# Shaping an antibody against cysteine-rich repeat secretory protein 8

An arginine sits on a strand of the target, offering both a positive charge and a long side chain to pack against. The target is the Gnk2-homologous domain of cysteine-rich repeat secretory protein 8 from Arabidopsis thaliana, and the binder is an antibody Fv.

Target: SLATFPTSLFSSFQQTLSNKVEQLIILIASKSSLSASTPYYVKDISRVNELEGSYTLDTVVQCSPDLDPANCGVCLRLVVKGLSGCCTNARFAQFYLSKCFLKYDTTGL

Starting design: VH: QVQLVQSGAEVKKPGASVKVSCKAFGYDFTDHDMHWVRQAPGQGLEWVGWIILDLDYAKYAQKFQGRVTMTRDTSISTAYMELSRLRSDDTAVYYCARDSDDTKLDVLAVWGQGTMVTVSS VL: DIQMTQSPSSVSASVGDRVTIACRASQDIKGLVNWYQQRPGKAPQLLIYAAKKLDSGVPSRFSGSGSGTDFTLTINSLQPEDFATYYCQQNKEIPYTFGGGTKLEIK

Here is the predicted structure of the unmutated complex.
Amino acid sequence: SLATFPTSLFSSFQQTLSNKVEQLIILIASKSSLSASTPYYVKDISRVNELEGSYTLDTVVQCSPDLDPANCGVCLRLVVKGLSGCCTNARFAQFYLSKCFLKYDTTGL
Amino acid sequence: QVQLVQSGAEVKKPGASVKVSCKAFGYDFTDHDMHWVRQAPGQGLEWVGWIILDLDYAKYAQKFQGRVTMTRDTSISTAYMELSRLRSDDTAVYYCARDSDDTKLDVLAVWGQGTMVTVSS
Amino acid sequence: DIQMTQSPSSVSASVGDRVTIACRASQDIKGLVNWYQQRPGKAPQLLIYAAKKLDSGVPSRFSGSGSGTDFTLTINSLQPEDFATYYCQQNKEIPYTFGGGTKLEIK
């Protein structure tokens, strides 16, 4: 089942997730420069602190191994753009494109 | 009564490793995150990293990445911080600190007594 | 990393005085500032979180203010036990950096 963010946190969550994904894109680019054989998989768990409340954001991104780092970044940015255009204030979601995905989960609210 | 009790002082040579323990009392150990903060003699506080005890997942300040490992043993309610390839500027008191009972903010509400780690030749 | 600049680095004051300590963030941290007191030889203790909220058991002579990038800790009517070092800390994003500290000494 899907739970939703409290209204007080909804306005900030979309930006928080977008910022997190940009951080992970940078990490993927650095990791890929070290090894071409490593899957483009990154898991990040962060504490998100707001005056209205704090929560843990668990984010997983992955790209198809046949993408280069730049195109992995392009794919993940499309996922985030789709989020901002569609979406729900769901506390858990998975978003798939043909060559990449984003999964997130929030806890502690 | 909530309390964090840390292991005793350590003296180490450059290049060695140190493992500091932090035993928790008076609460459900994995319900809270654990942070580690250090303080060199006569200096300010420096955040080293944190561990989500329930998930056994840790993150570190970038200057320590690759040299620090934070772990825990839930059967004895104990968190650990291990720092490797020690150098003289790692000399400091190392504190463990638990976040608040209030889940609204990630603040350091309960502190251990500190563990002095001295690195000298 | 977000830098926290704390001033003054030290202050001399007498019992009964009012003291104000400042902390400035290098970017907007939306009031996510904590204040800690550290007495000599002791671990730090939380005083204030979320810029303005007193931790449980903290005397009302302590108060915090500010938003955005500029924050203050005020101690009204200093008591002998207040002579210590004070640190601000941001907890908006890791690393959760501390200010350089303000040592409050008896005059």

All structures and outcomes here come from computed models of the interface, not from measurements. Numbering is sequential along each chain; binder residues are marked heavy or light, and the others belong to the target. The arginine is R47, initially met by heavy D33, W50 and D106. Each mutant builds on the running best, and its swaps carry forward only if it improves the prediction.

## Heavy I52H and T103Q, light L32Y

Light L32 rests against N49, E50 and L51, heavy I52 grazes I45 and T56, and heavy T103 has no steady contact. Does this mutant hold the target more tightly?

Seemingly not; its predicted grip loosens greatly. The model cannot place it confidently, so the cause is unresolved.

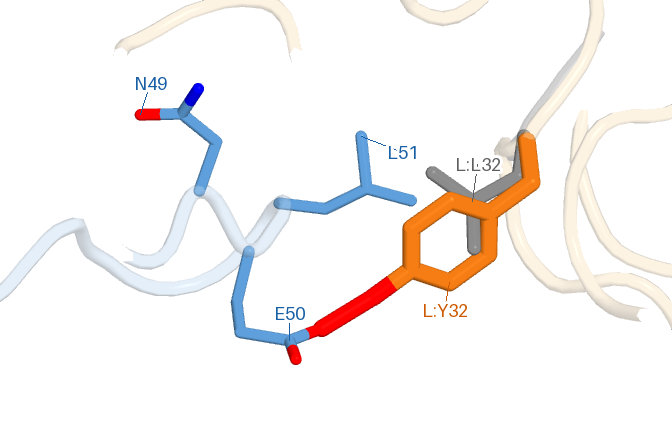
Light L32Y near N49, E50 and L51, with the old binder overlaid on the new pose, the old side chain gray, the new orange and target residues blue. In every panel, a dashed line is a polar contact in that particular model; some don't hold up in repeat predictions, and the text doesn't count them.

## Heavy W50E and K59N, light G31M

Heavy W50 packs against R47, and light G31 brushes L51. Heavy K59, near the like-charged K20, forms a salt bridge with D44 and hydrogen bonds to S46 and the I45 backbone. Does predicted binding rise?

No, it stays about flat. Heavy E50 leaves R47, heavy N59 keeps only the backbone bond, and light M31 packs against L51. Gains may offset losses.

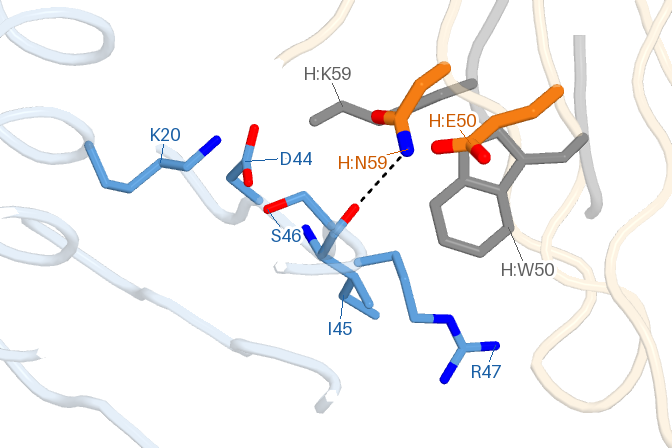
Heavy K59N and W50E with K20, D44, I45, S46 and R47.

## Heavy D28T and S100H, light N91S

Only light N91 has a steady contact, a hydrogen bond from its backbone to N49. Is this mutant an improvement?

No; predicted binding is neither better nor worse. Light S91 keeps that bond, which needs no particular side chain, and both new heavy residues stay off the target.

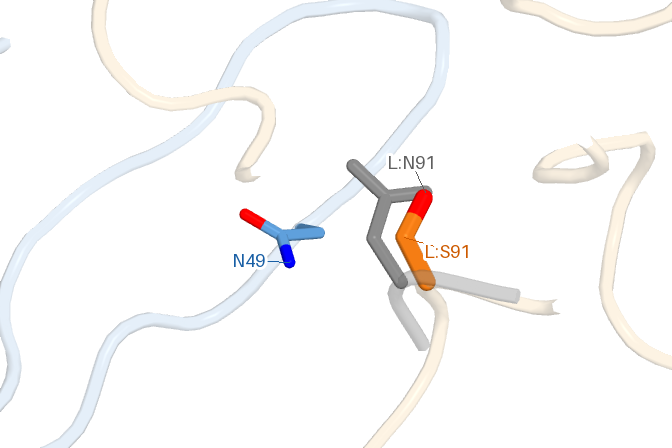
Light N91S beside N49.

## Heavy Y57M, light K30V, A50D and Y96W

Heavy Y57 lies against D44 and I45, bonding to the I45 backbone. Light K30 grazes E50 and L51, light A50 brushes L51, and light Y96 skims R47 and N49. Does the hold tighten?

Seemingly not; the modelled grip loosens. Light V30 and D50 meet L51 and light W96 meets R47, but heavy M57 retains only I45 packing and heavy K59 loses its D44 bridge. The polar losses may outweigh the added packing.

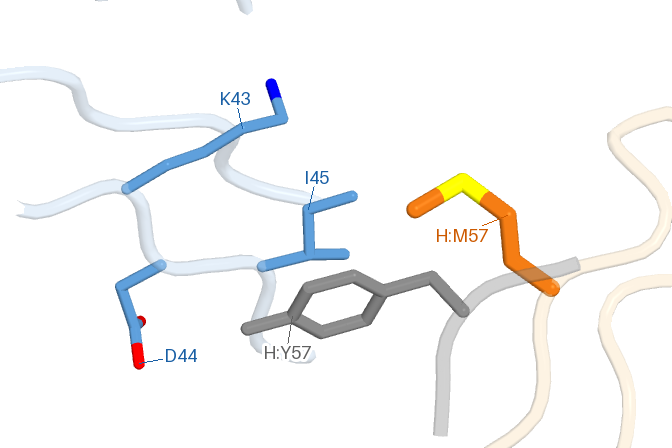
Heavy Y57M with K43, D44 and I45.

## Heavy D33E and D99E, light N91Y

Heavy D33 pairs with R47, heavy D99 has no steady target partner, and the light N91 backbone bonds to N49. Does computed binding rise?

No, it falls. Heavy E33 and light Y91 keep those links and add packing, but heavy K59 loses S46 and heavy D106 comes off R47. The larger side chains may displace their neighbours.

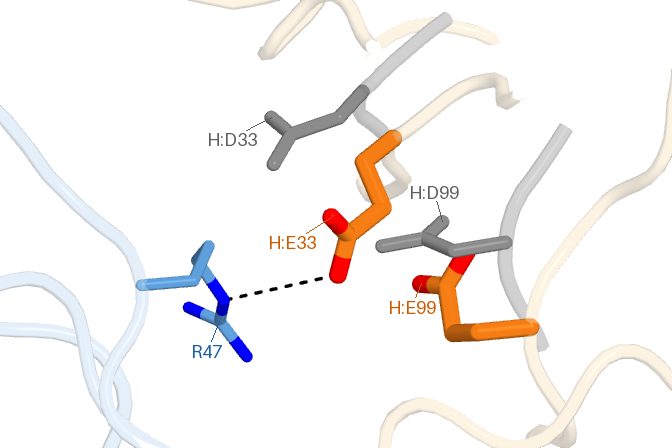
Heavy D33E and D99E with R47.

## Heavy I52L, light K30N and N91S

Heavy I52 grazes I45 and T56, light K30 grazes E50 and L51, and light N91 bonds to N49. Do these swaps improve binding?

No; the prediction is much the same. Heavy L52 packs against I45 and R47 and light N30 bonds to E50, but heavy W50 leaves R47, perhaps cancelling the gain.

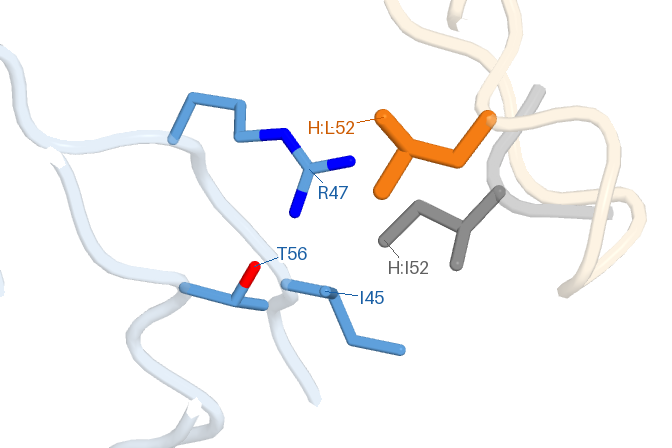
Heavy I52L with I45, R47 and T56.

## Heavy W50T, light G31V and N91S

Heavy W50 rests on R47, light G31 brushes L51, and light N91 bonds to N49. Does this mutant hold on more tightly?

Seemingly not; its predicted grip loosens. Heavy T50 loses R47, and light V31 scarcely reaches L51. Losing the tryptophan may cost something that the mutant with heavy W50E recovers elsewhere.

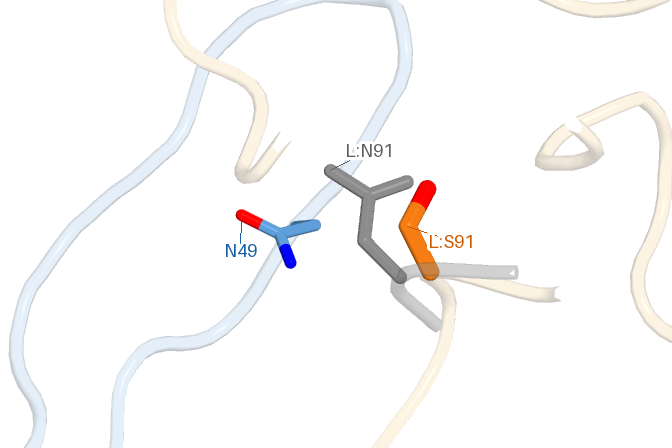
Light N91S with N49.

## Heavy Y57L and K104Q, light Y96E

Heavy Y57 covers D44 and I45, the heavy K104 backbone bonds to S54, and light Y96 skims R47 and N49. Does predicted binding rise?

No, it falls. No reliable pose emerges, so contacts cannot explain the loss.

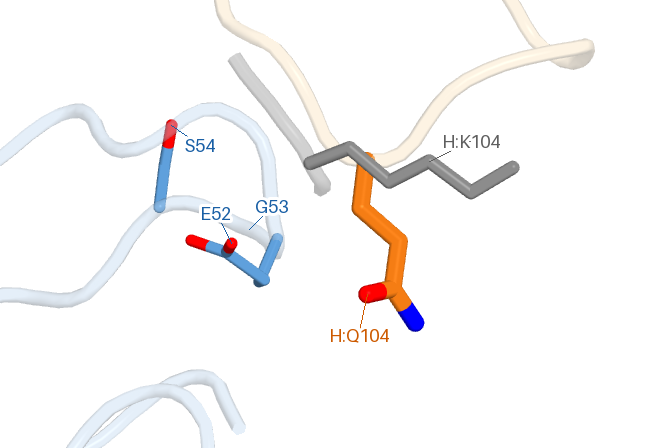
Heavy K104Q with E52, G53 and S54.

## Light K30R, L32N and N91S

Light K30 grazes E50 and L51, light L32 covers N49 through L51, and light N91 bonds to N49. Is this an improvement?

No, a predicted regression. Light R30 forms salt bridges with E50 and E52, but light N32 only brushes N49. Losing the leucine's nonpolar packing is a plausible cause.

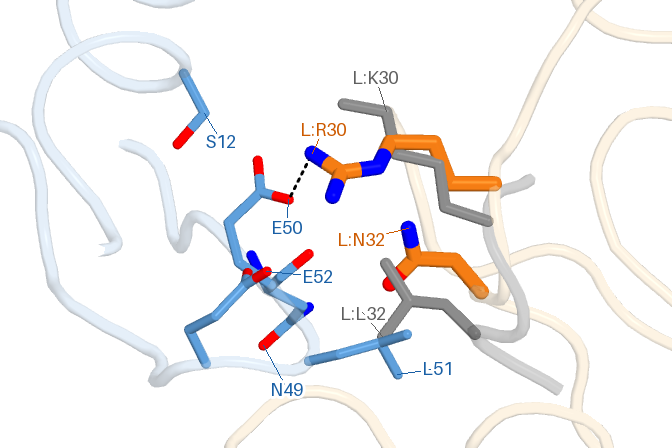
Light K30R and L32N with S12, N49, E50, L51 and E52.

## Heavy F29L, light N91S and K92H

Heavy F29 and light K92 lack steady target contacts, while light N91 bonds to N49. Does the grip tighten?

Seemingly not; it loosens in the model. The N49 bond survives and heavy L105 gains packing against L51 and G53, leaving the decline unexplained.

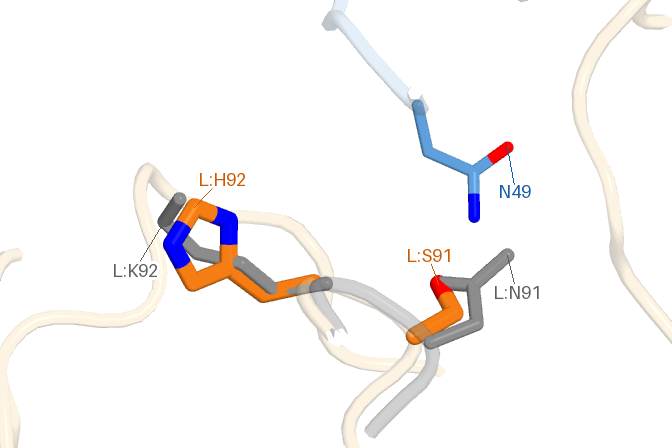
Light N91S and K92H with N49.

## Heavy I52L, L55R and D99P, light K30R

Heavy I52 grazes I45 and T56, heavy L55 rests on I45, heavy D99 sits off the target, and light K30 grazes E50 and L51. Does computed binding rise?

Yes, it rises, and this mutant becomes the running best. Heavy L52 and R55 both pack against I45. Heavy R55 also pairs with D58 and hydrogen bonds to T107, while light R30 pairs with E50. Arginine likely suits heavy 55 because its stem packs while its tip reaches an acid. No swap is isolated, though, and even heavy P99, without a steady contact, could contribute.

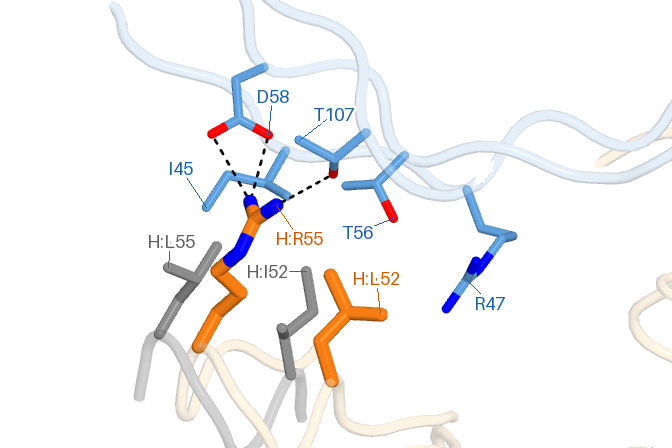
Heavy L55R and I52L with I45, R47, T56, D58 and T107.

## Heavy D28T and V107L, light K92L

None of the old residues steadily touches the target. Do the swaps improve on the running best?

No; expected binding is about level. The replacements also stay clear. Added backbone bonds to S54 and N49 may balance heavy L52 losing I45 and heavy R55 losing T107.

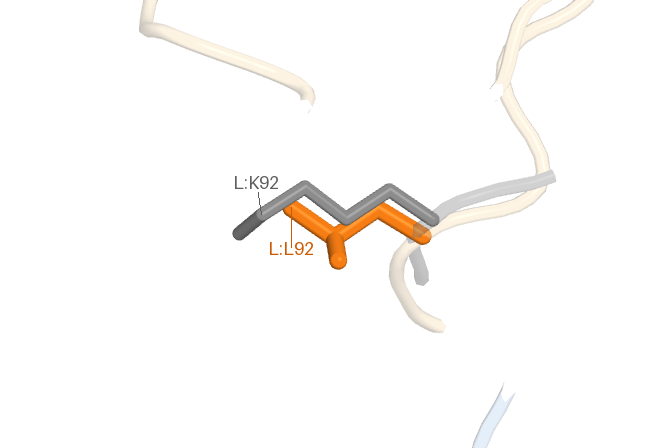
Light K92L, with no target residue close enough to draw.

## Heavy V107L, light D55L and N91S

Heavy V107 and light D55 lie off the target, and light N91 bonds to N49. Does this mutant hold more tightly?

Seemingly yes; predicted binding improves, making it the running best. Light S91 keeps the bond, and neither leucine gains a steady contact. Elsewhere, heavy D33 and L52 pack against R47 and heavy D54 pairs with it, though heavy R55 loses its bond to T107 and light Y96 its bond to N49. An indirect tightening around R47 may explain the gain.

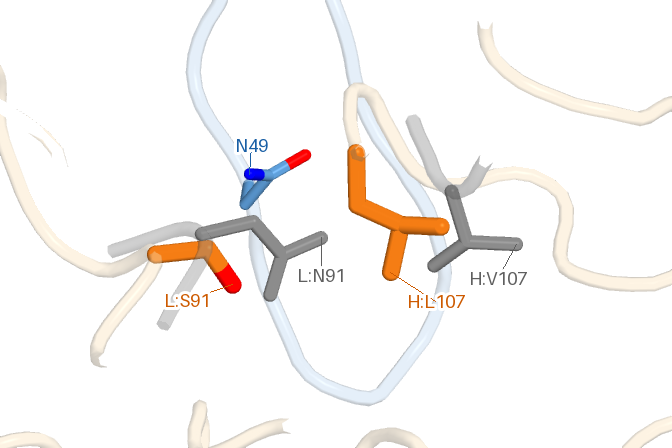
Light N91S and heavy V107L with N49.

## Heavy L108I, light V33L and I94F

All three old residues lack steady target contacts. Does predicted binding rise?

No, it stays roughly flat. Light F94 packs against R47 and heavy D106 pairs with it, but heavy D33, W50 and L52 lose their packing there. R47 appears to trade partners.

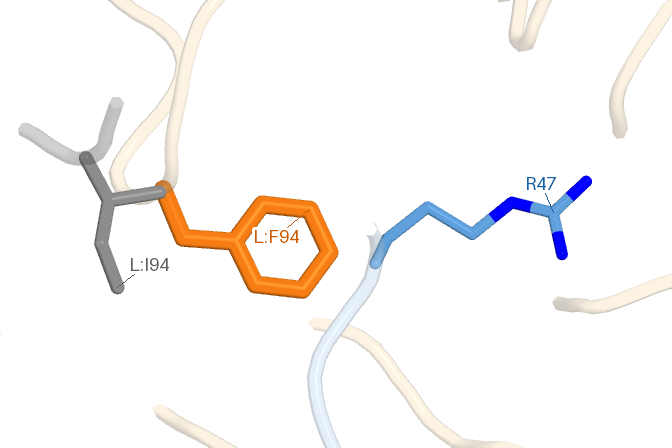
Light I94F beside R47.

## Heavy F29L, light V33L and K92L

Here too, the old residues make no lasting contact with the target. Is this mutant an improvement?

Yes, a slight predicted improvement, and its swaps are kept. The leucines add no target contacts to explain it, and each also appears in an earlier mutant that fails to improve.

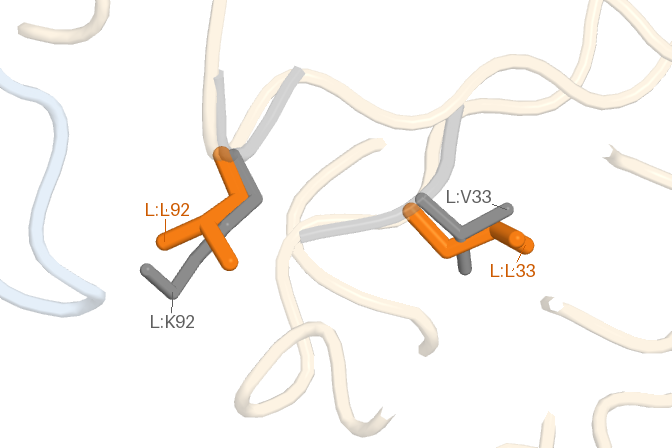
Light K92L and V33L, with no target residue close enough to draw.

## What the target asks of a binder

The overall best carries heavy F29L, I52L, L55R, D99P and V107L with light K30R, V33L, D55L, N91S and K92L. Its predicted binding is far better than the starting design's, with moderate confidence in the interface.

Final design: VH: QVQLVQSGAEVKKPGASVKVSCKAFGYDLTDHDMHWVRQAPGQGLEWVGWILLDRDYAKYAQKFQGRVTMTRDTSISTAYMELSRLRSDDTAVYYCARPSDDTKLDLLAVWGQGTMVTVSS VL: DIQMTQSPSSVSASVGDRVTIACRASQDIRGLLNWYQQRPGKAPQLLIYAAKKLLSGVPSRFSGSGSGTDFTLTINSLQPEDFATYYCQQSLEIPYTFGGGTKLEIK

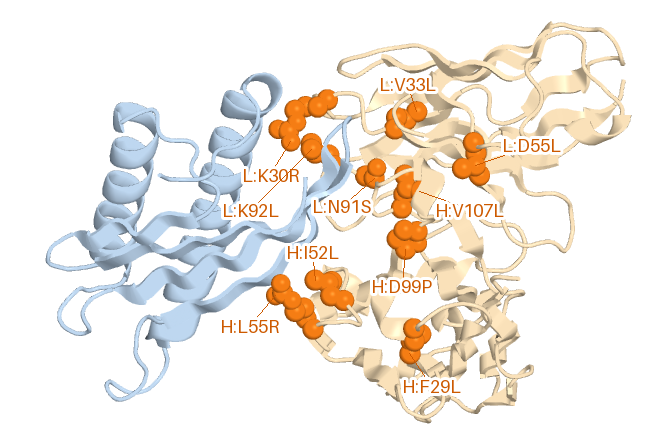
The final complex, with the target pale blue, the binder pale orange and side chains that differ from the start as orange spheres.

The predictions favor surrounding R47 with acids and packing: aspartates at heavy 33, 54 and 106, tryptophan at heavy 50 and leucine at heavy 52. They favor long, positive side chains facing the target's acids, with heavy R55 at D58, heavy K59 at D44 and light R30 at E50.

Nonpolar surface matters too: heavy L52 and Y57 cover I45, and light L32 covers N49 through L51. Backbone bonds join heavy K104 to S54 and light S91 to N49, so a small side chain suffices at light 91.

The models suggest avoiding replacements of light L32 or heavy Y57, removing heavy W50 without compensation, or enlarging heavy 33, heavy 99 and light 91 together. Because every mutant combines swaps, these preferences for single positions remain inferences.